# Reading a nanobody interface on a DUF3088 protein

An arginine on a loop of the target, a DUF3088 domain-containing protein, formed a positive patch with a second arginine, in a site otherwise dotted with glutamates. The binder was a 126-residue nanobody.

Target sequence: MSRDILYLLKHDFREGPGAAFYCPECTQITGVLALYPQLRHALDVRYVDFPRPRAEIIALIGEANQSCPVLILGDAKRGRVKGVKVETFGDRRFVAGAEEIGKCFSQVHGVGRPH

Starting nanobody: QVQLQESGGGLVQAGGSLRLSCAASGSIISRYARGWYRQAPGKEREFVAGISRGGGPEYADSVKGRFTISRDNAKNTVYLQMNSLKPEDTAVYYCAVSRHSEPYFGYDGGKRLDYWGQGTQVTVSS

Predicted complex (target, then binder):
Amino acid sequence: MSRDILYLLKHDFREGPGAAFYCPECTQITGVLALYPQLRHALDVRYVDFPRPRAEIIALIGEANQSCPVLILGDAKRGRVKGVKVETFGDRRFVAGAEEIGKCFSQVHGVGRPH
Amino acid sequence: QVQLQESGGGLVQAGGSLRLSCAASGSIISRYARGWYRQAPGKEREFVAGISRGGGPEYADSVKGRFTISRDNAKNTVYLQMNSLKPEDTAVYYCAVSRHSEPYFGYDGGKRLDYWGQGTQVTVSS
């Protein structure tokens, strides 16, 4: 059984002149992982560089879905995730964006619910 | 409620220029990522140009070198400067905005674009 894969952007990425950036939505999810270490150990957490194309993500869920954060659901026998927008690409299911991922974490791993 | 207002469309001869504006108000803050899409009669809506939260521009191949996207945070407005216009640029041009950190601007109307304008007509005569 494969674990769910969580893709996050590496922090301190460059875009134009000035100071480095971090992805606010990825940071929101990183915060949840820090609060619930058991959740982090249950996931395959991967980091990608900011520039597109993001080949790893594209290979799994297509070019349109390479924005981070994104959670790619592993086991196809996993039940429905109630109240969470689950998207599909081929036979793969995924959850995009910090809000929906946070809801998914609460339901699947029993961590706190996003307020 | 209308939170995005496109303007600057019109009729222009091939080789000419137009500047489109996308003014935002309400809950749409100036540095949210914005994109321009267009739809010609009988065709699917397609990506034209986008500007990320960090100010990085992105362009469809068909407009690279001719169109320039820019942002004026003080006016909460994004511009599309369209030069060297061709008849195939004729379309209704739509502004779209995302609240998300890094939306996908893409072929089938993009992903995670939360707000769309009403559109402005651009017609390029031969």

All structures and outcomes here were computed by prediction, not measured in an experiment. Each step mutated the template, meaning the best nanobody so far. Numbering runs sequentially along each chain rather than by an antibody scheme.

## Step 1

Glu102Trp and Lys111Asp changed two charged CDR3 residues. Glu102 had formed salt bridges with target Arg52 and Arg54, and Lys111 with target Glu87. At first pass, the pair seemed to hurt predicted binding badly. No reliable pose emerged, plausibly because both mutations removed complementary charges.

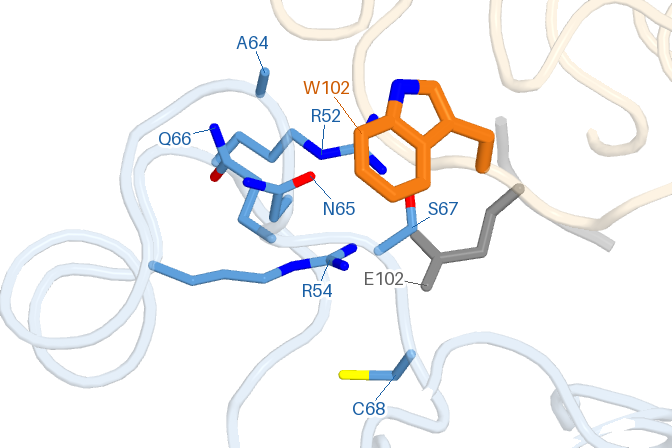
Glu102Trp laid onto the earlier pose near target Arg52 and Arg54, with the old side chain gray, the new orange and target residues blue. These views use one predicted model apiece and draw its polar contacts as dashes; the text follows the consensus of the predictions, so the two can differ.

## Step 2

Gly55Leu replaced a CDR2 glycine that grazed target Glu15, and Ser101Leu a serine hydrogen-bonded to target Glu25. With both made, the nanobody was expected to bind far worse. It could not be placed confidently, and either added bulk or the lost hydroxyl might have been responsible.

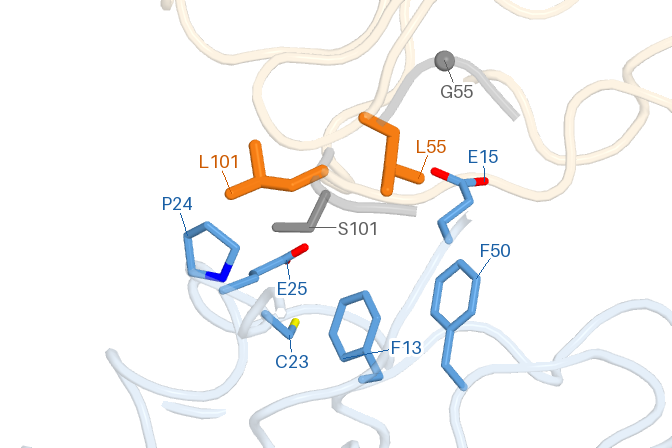
Ser101Leu and Gly55Leu with target Glu15, Pro24 and Glu25.

## Step 3

Gly55Val came with Pro103Glu, which replaced a proline lightly touching target Arg52 and Ser67. Modelled with the target, this variant was seemingly a much weaker binder. No dependable pose was available to explain why, though replacing glycine or proline can alter a loop's shape.

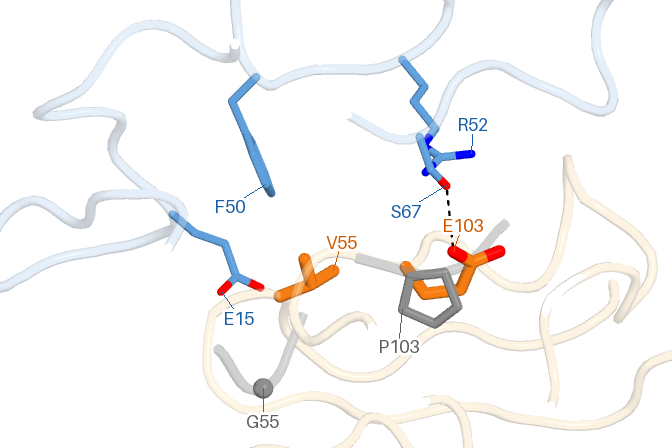
Pro103Glu and Gly55Val with target Glu15, Arg52 and Ser67.

## Step 4

Glu102Asp shortened the acid that paired with both target arginines and hydrogen-bonded to the backbone of target Cys68. In prediction, the variant looked like a better binder, and it became the template. Asp102 kept these contacts, while binder Tyr104 stopped resting against target Glu63 and Ala64. The shorter side chain may have delivered the same charge with less flexibility to lose.

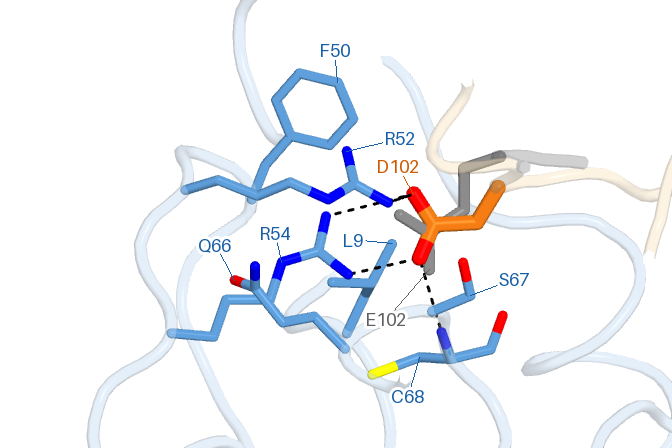
Glu102Asp with target Arg52, Arg54, Ser67 and Cys68.

## Step 5

Tyr104Leu replaced a ring lying against target Arg52 and Gln66, and Asp108Asn an acid skimming target Ala64. The pair appeared neutral for predicted binding and was not kept. Leu104 lay against target Arg52 and Ala64, while Asn108 had no lasting contact, suggesting that neither the ring nor the charge was essential.

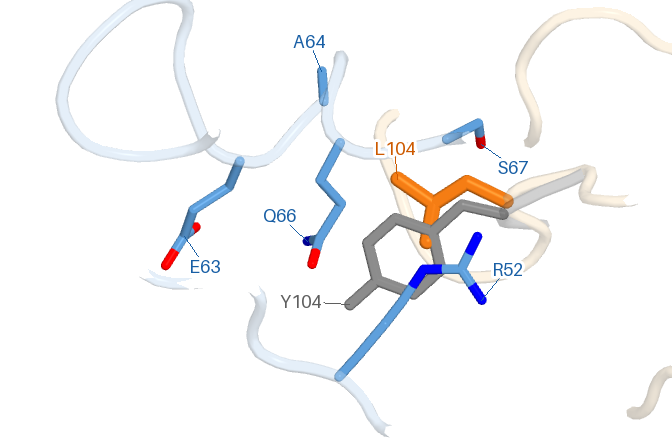
Tyr104Leu with target Arg52, Ala64 and Gln66.

## Step 6

Arg53Gln and Gly55Glu altered CDR2 residues that brushed target Pro24 and Glu15, respectively. With these mutations, the nanobody was predicted to bind far worse. Gln53 grazed target Glu15 and Phe21. Glu55 gained a backbone hydrogen bond to Glu15 but brought two negative charges together, a likely penalty alongside the loss of the arginine.

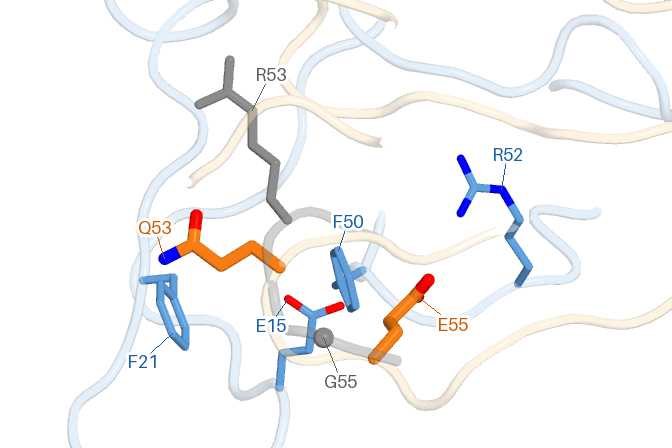
Gly55Glu and Arg53Gln near target Glu15 and Phe21, with the old binder laid onto the new pose.

## Step 7

Gly54Leu enlarged a residue that only just reached target Glu15 and Phe21. In the modelled complex, it was seemingly a far weaker binder. Leu54 pressed against both, while binder Lys111 lost its hydrogen bond to target Asn65. Extra contact did not help, perhaps because this turn needed glycine's backbone freedom.

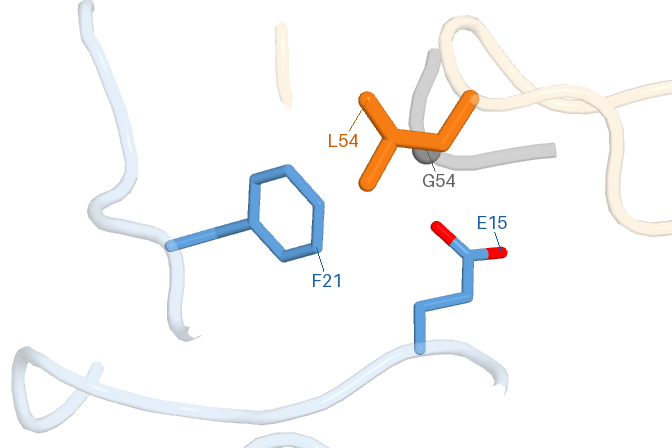
Gly54Leu with target Glu15 and Phe21.

## Step 8

Ser52Phe removed a hydroxyl bonded to target Glu15, and Asp102Asn neutralized the acid facing the target arginines. The computed variant looked much worse than the template and had no trustworthy pose. Asparagine is about the size of aspartate, so lost charge was a plausible cause, but so was the bulky phenylalanine.

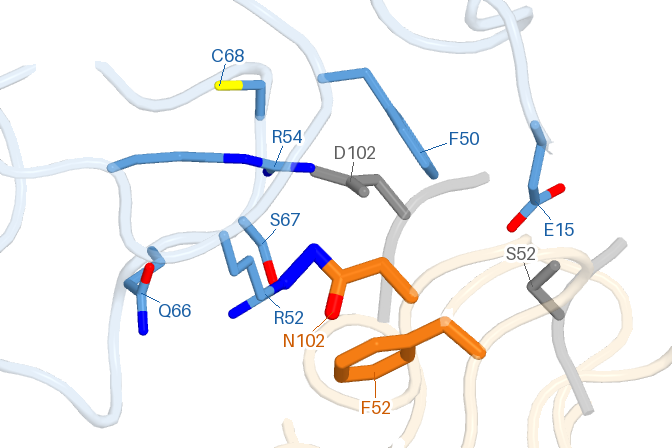
Asp102Asn and Ser52Phe with target Glu15, Arg52 and Arg54.

## Step 9

Ser52Tyr and Gly55Ile enlarged two small residues beside target Glu15. Together they seemed to hurt predicted binding severely. Tyr52 lost the serine's hydrogen bond, although Ile55 met Glu15 through packing and a backbone hydrogen bond. Binder Asp102 also lost its backbone bond to target Arg52, suggesting that crowding in CDR2 disturbed CDR3.

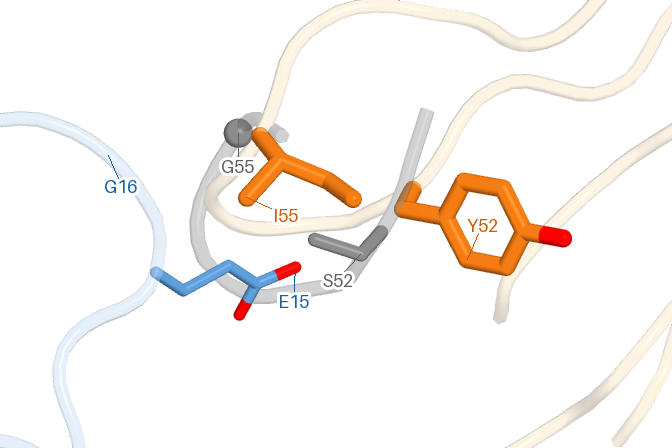
Gly55Ile and Ser52Tyr with target Glu15 and Gly16.

## Step 10

Glu58Tyr changed a residue without a regular partner, and Tyr104Asn the ring against target Arg52 and Gln66. With both made, the nanobody was expected to bind better, and both were carried forward. Tyr58 hydrogen-bonded to target Glu15, and Asn104 to target Arg52, Ser67 and the backbones of Glu63 and Ala64. A small amide may have suited that exposed backbone, but neither mutation was tested alone.

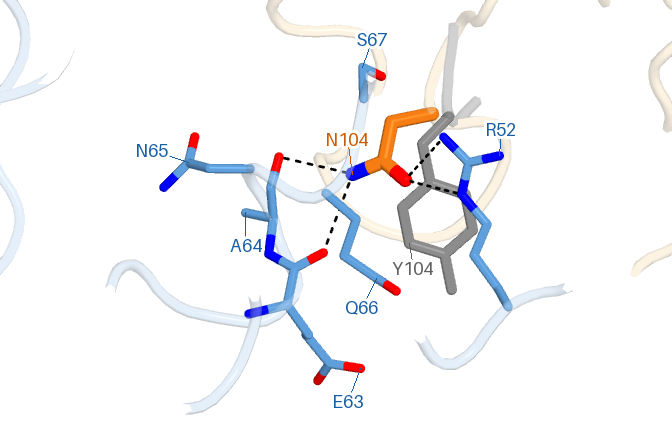
Tyr104Asn with target Arg52, Glu63, Ala64 and Ser67.

## Step 11

Ala33Pro in CDR1 and Leu113Val in CDR3 changed residues with no persistent target contact. Modelled in complex, the variant was seemingly a stronger binder and became the template. Neither new residue engaged the target. Binder Arg53 settled against target Pro24 and binder Asn104 against target Arg52, while Tyr58 left target Glu15. An indirect effect on loop shape was possible, but the contacts gave no clear explanation.

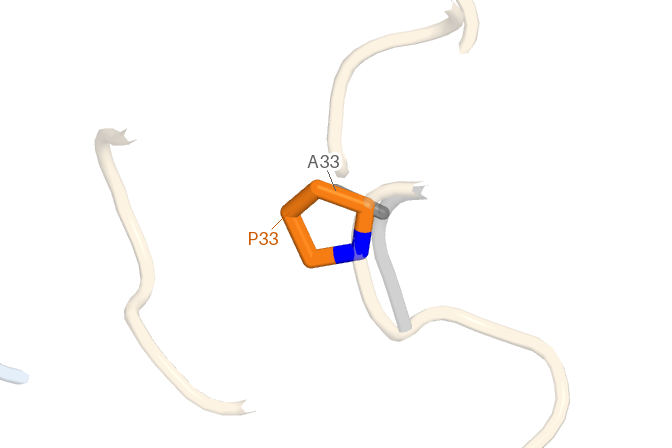
Ala33Pro, with no target residue close enough to draw.

## Step 12

Arg53Val replaced the side chain on target Pro24, and Lys111Arg the one bonded to target Asn65 and Glu87. In prediction, this looked like a far worse binder than the template. Arg111 kept both partners and added the backbone of target Ala64, whereas Val53 lost Pro24. That made valine the likelier, though unproven, cause.

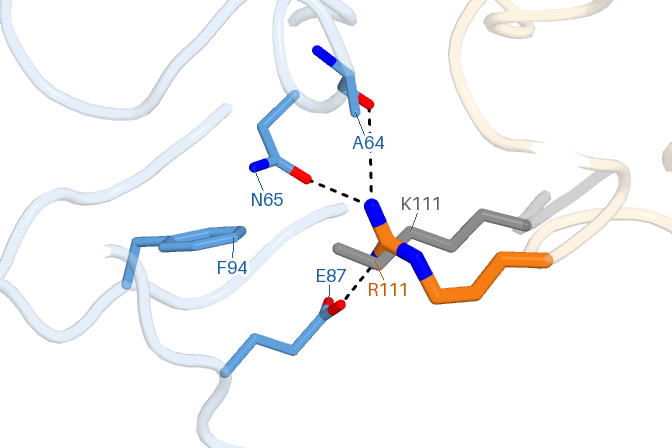
Lys111Arg with target Ala64, Asn65 and Glu87.

## Step 13

Asp102Tyr removed the acid at the target arginines, and Tyr107Met a ring against target Arg52 and Glu63. The pair appeared very damaging to predicted binding. The pose shifted, with Met107 lying against both arginines and Tyr102 merely grazing target Phe50. The new packing probably could not replace the salt bridges.

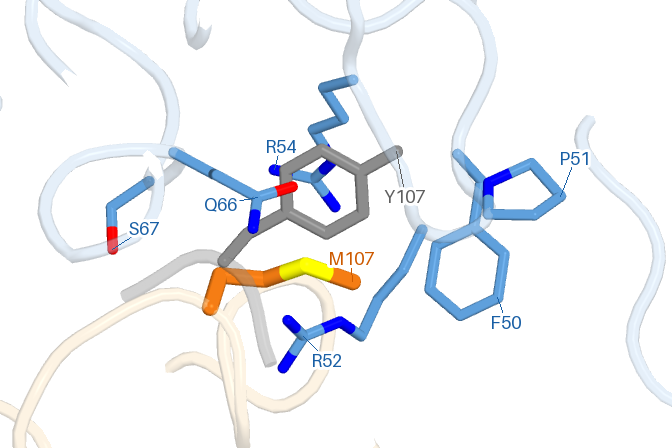
Tyr107Met near target Arg52, Arg54 and Gln66, with the old binder laid onto the new pose.

## Step 14

Arg53Lys changed the residue resting on target Pro24, and Gly54Thr the glycine near target Glu15 and Phe21. With these made, the nanobody was predicted to bind much worse. Thr54 hydrogen-bonded to Glu15 and contacted Phe21, but Lys53 scarcely reached Pro24. Keeping the charge was not enough, perhaps because arginine's reach or glycine's flexibility mattered.

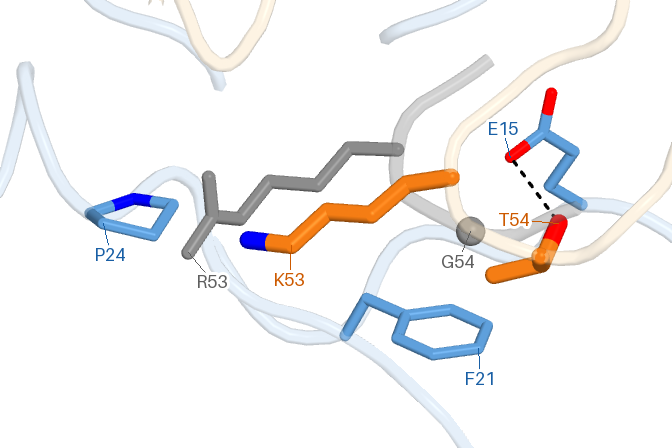
Gly54Thr and Arg53Lys with target Glu15, Phe21 and Pro24.

## Step 15

Asp102Phe and Asn104Val made two partners of target Arg52 hydrophobic. When modelled, the variant was seemingly a far weaker binder. No convincing pose remained, consistent with the arginines needing a negative partner, although valine may have contributed.

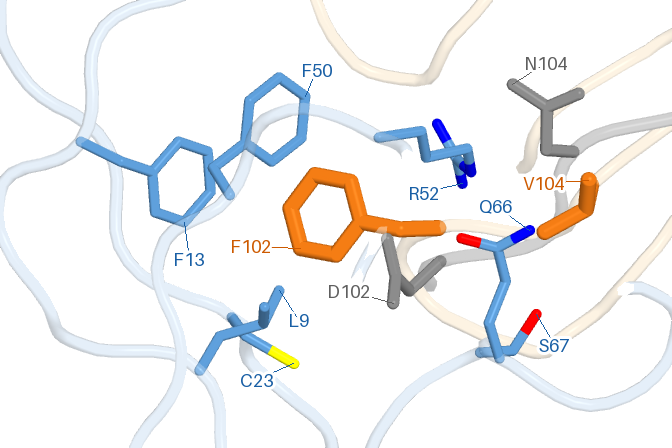
Asp102Phe and Asn104Val with target Phe50, Arg52 and Ser67.

## Step 16

His100Phe replaced a hydrogen-bond partner of target Glu25, and Pro103Ala the proline brushing target Arg52 and Ser67. The computed variant looked like a better binder than the template and was kept. Phe100 nestled against target Glu25, Ser67, Cys68, Ala96 and Gly97, while binder Ser101 gained a hydrogen bond to Glu25. Ala103 stayed peripheral, so broader packing by the ring was a likely reason, though a freer backbone may also have helped.

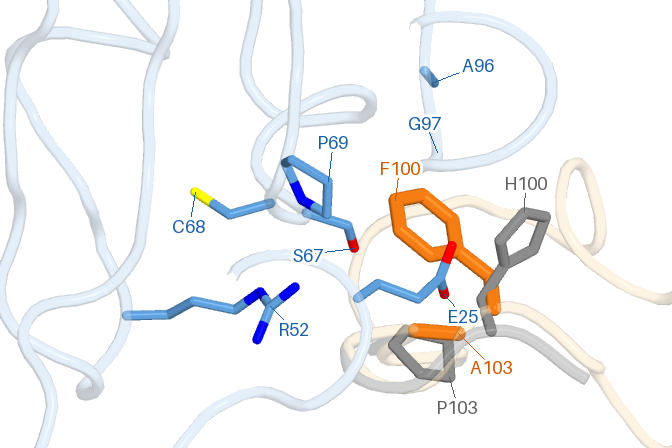
His100Phe and Pro103Ala with target Glu25, Arg52, Cys68 and Ala96.

## What the predictions favor

The best design carried Ala33Pro, Glu58Tyr, His100Phe, Glu102Asp, Pro103Ala, Tyr104Asn and Leu113Val. It was predicted to bind far better than the start, with a confidently modelled interface.

Final nanobody: QVQLQESGGGLVQAGGSLRLSCAASGSIISRYPRGWYRQAPGKEREFVAGISRGGGPYYADSVKGRFTISRDNAKNTVYLQMNSLKPEDTAVYYCAVSRFSDANFGYDGGKRVDYWGQGTQVTVSS

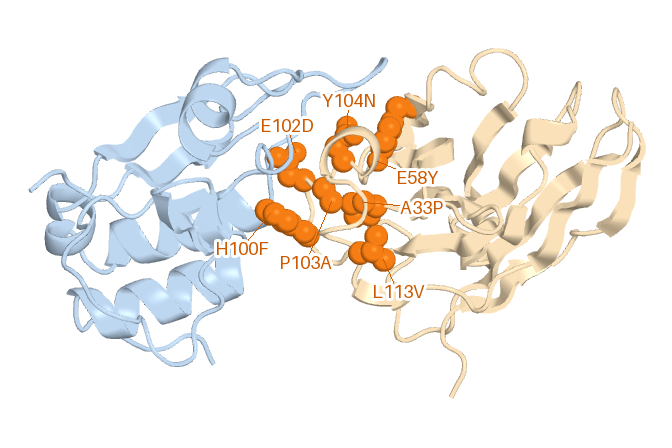
The final complex, with the target pale blue, the binder pale orange and side chains that differ from the start as orange spheres.

The predictions favored an acid at binder position 102, preferably aspartate, facing target Arg52 and Arg54. Around it, the best design placed a hydrophobic ring at 100, a hydroxyl at 101 for target Glu25, and a small amide at 104 and tyrosine at 107 against target Arg52. Positive side chains at 111 and 112 paired with target Glu87.

In CDR2, they favored Ser52 for target Glu15, Arg53 for target Pro24, and glycines at 54 and 55. The changes to avoid were enlarging binder positions 52, 54 or 55, replacing Arg53, and removing the charge at 102. Every such variant was predicted to bind far worse, although only Gly54Leu was tested alone.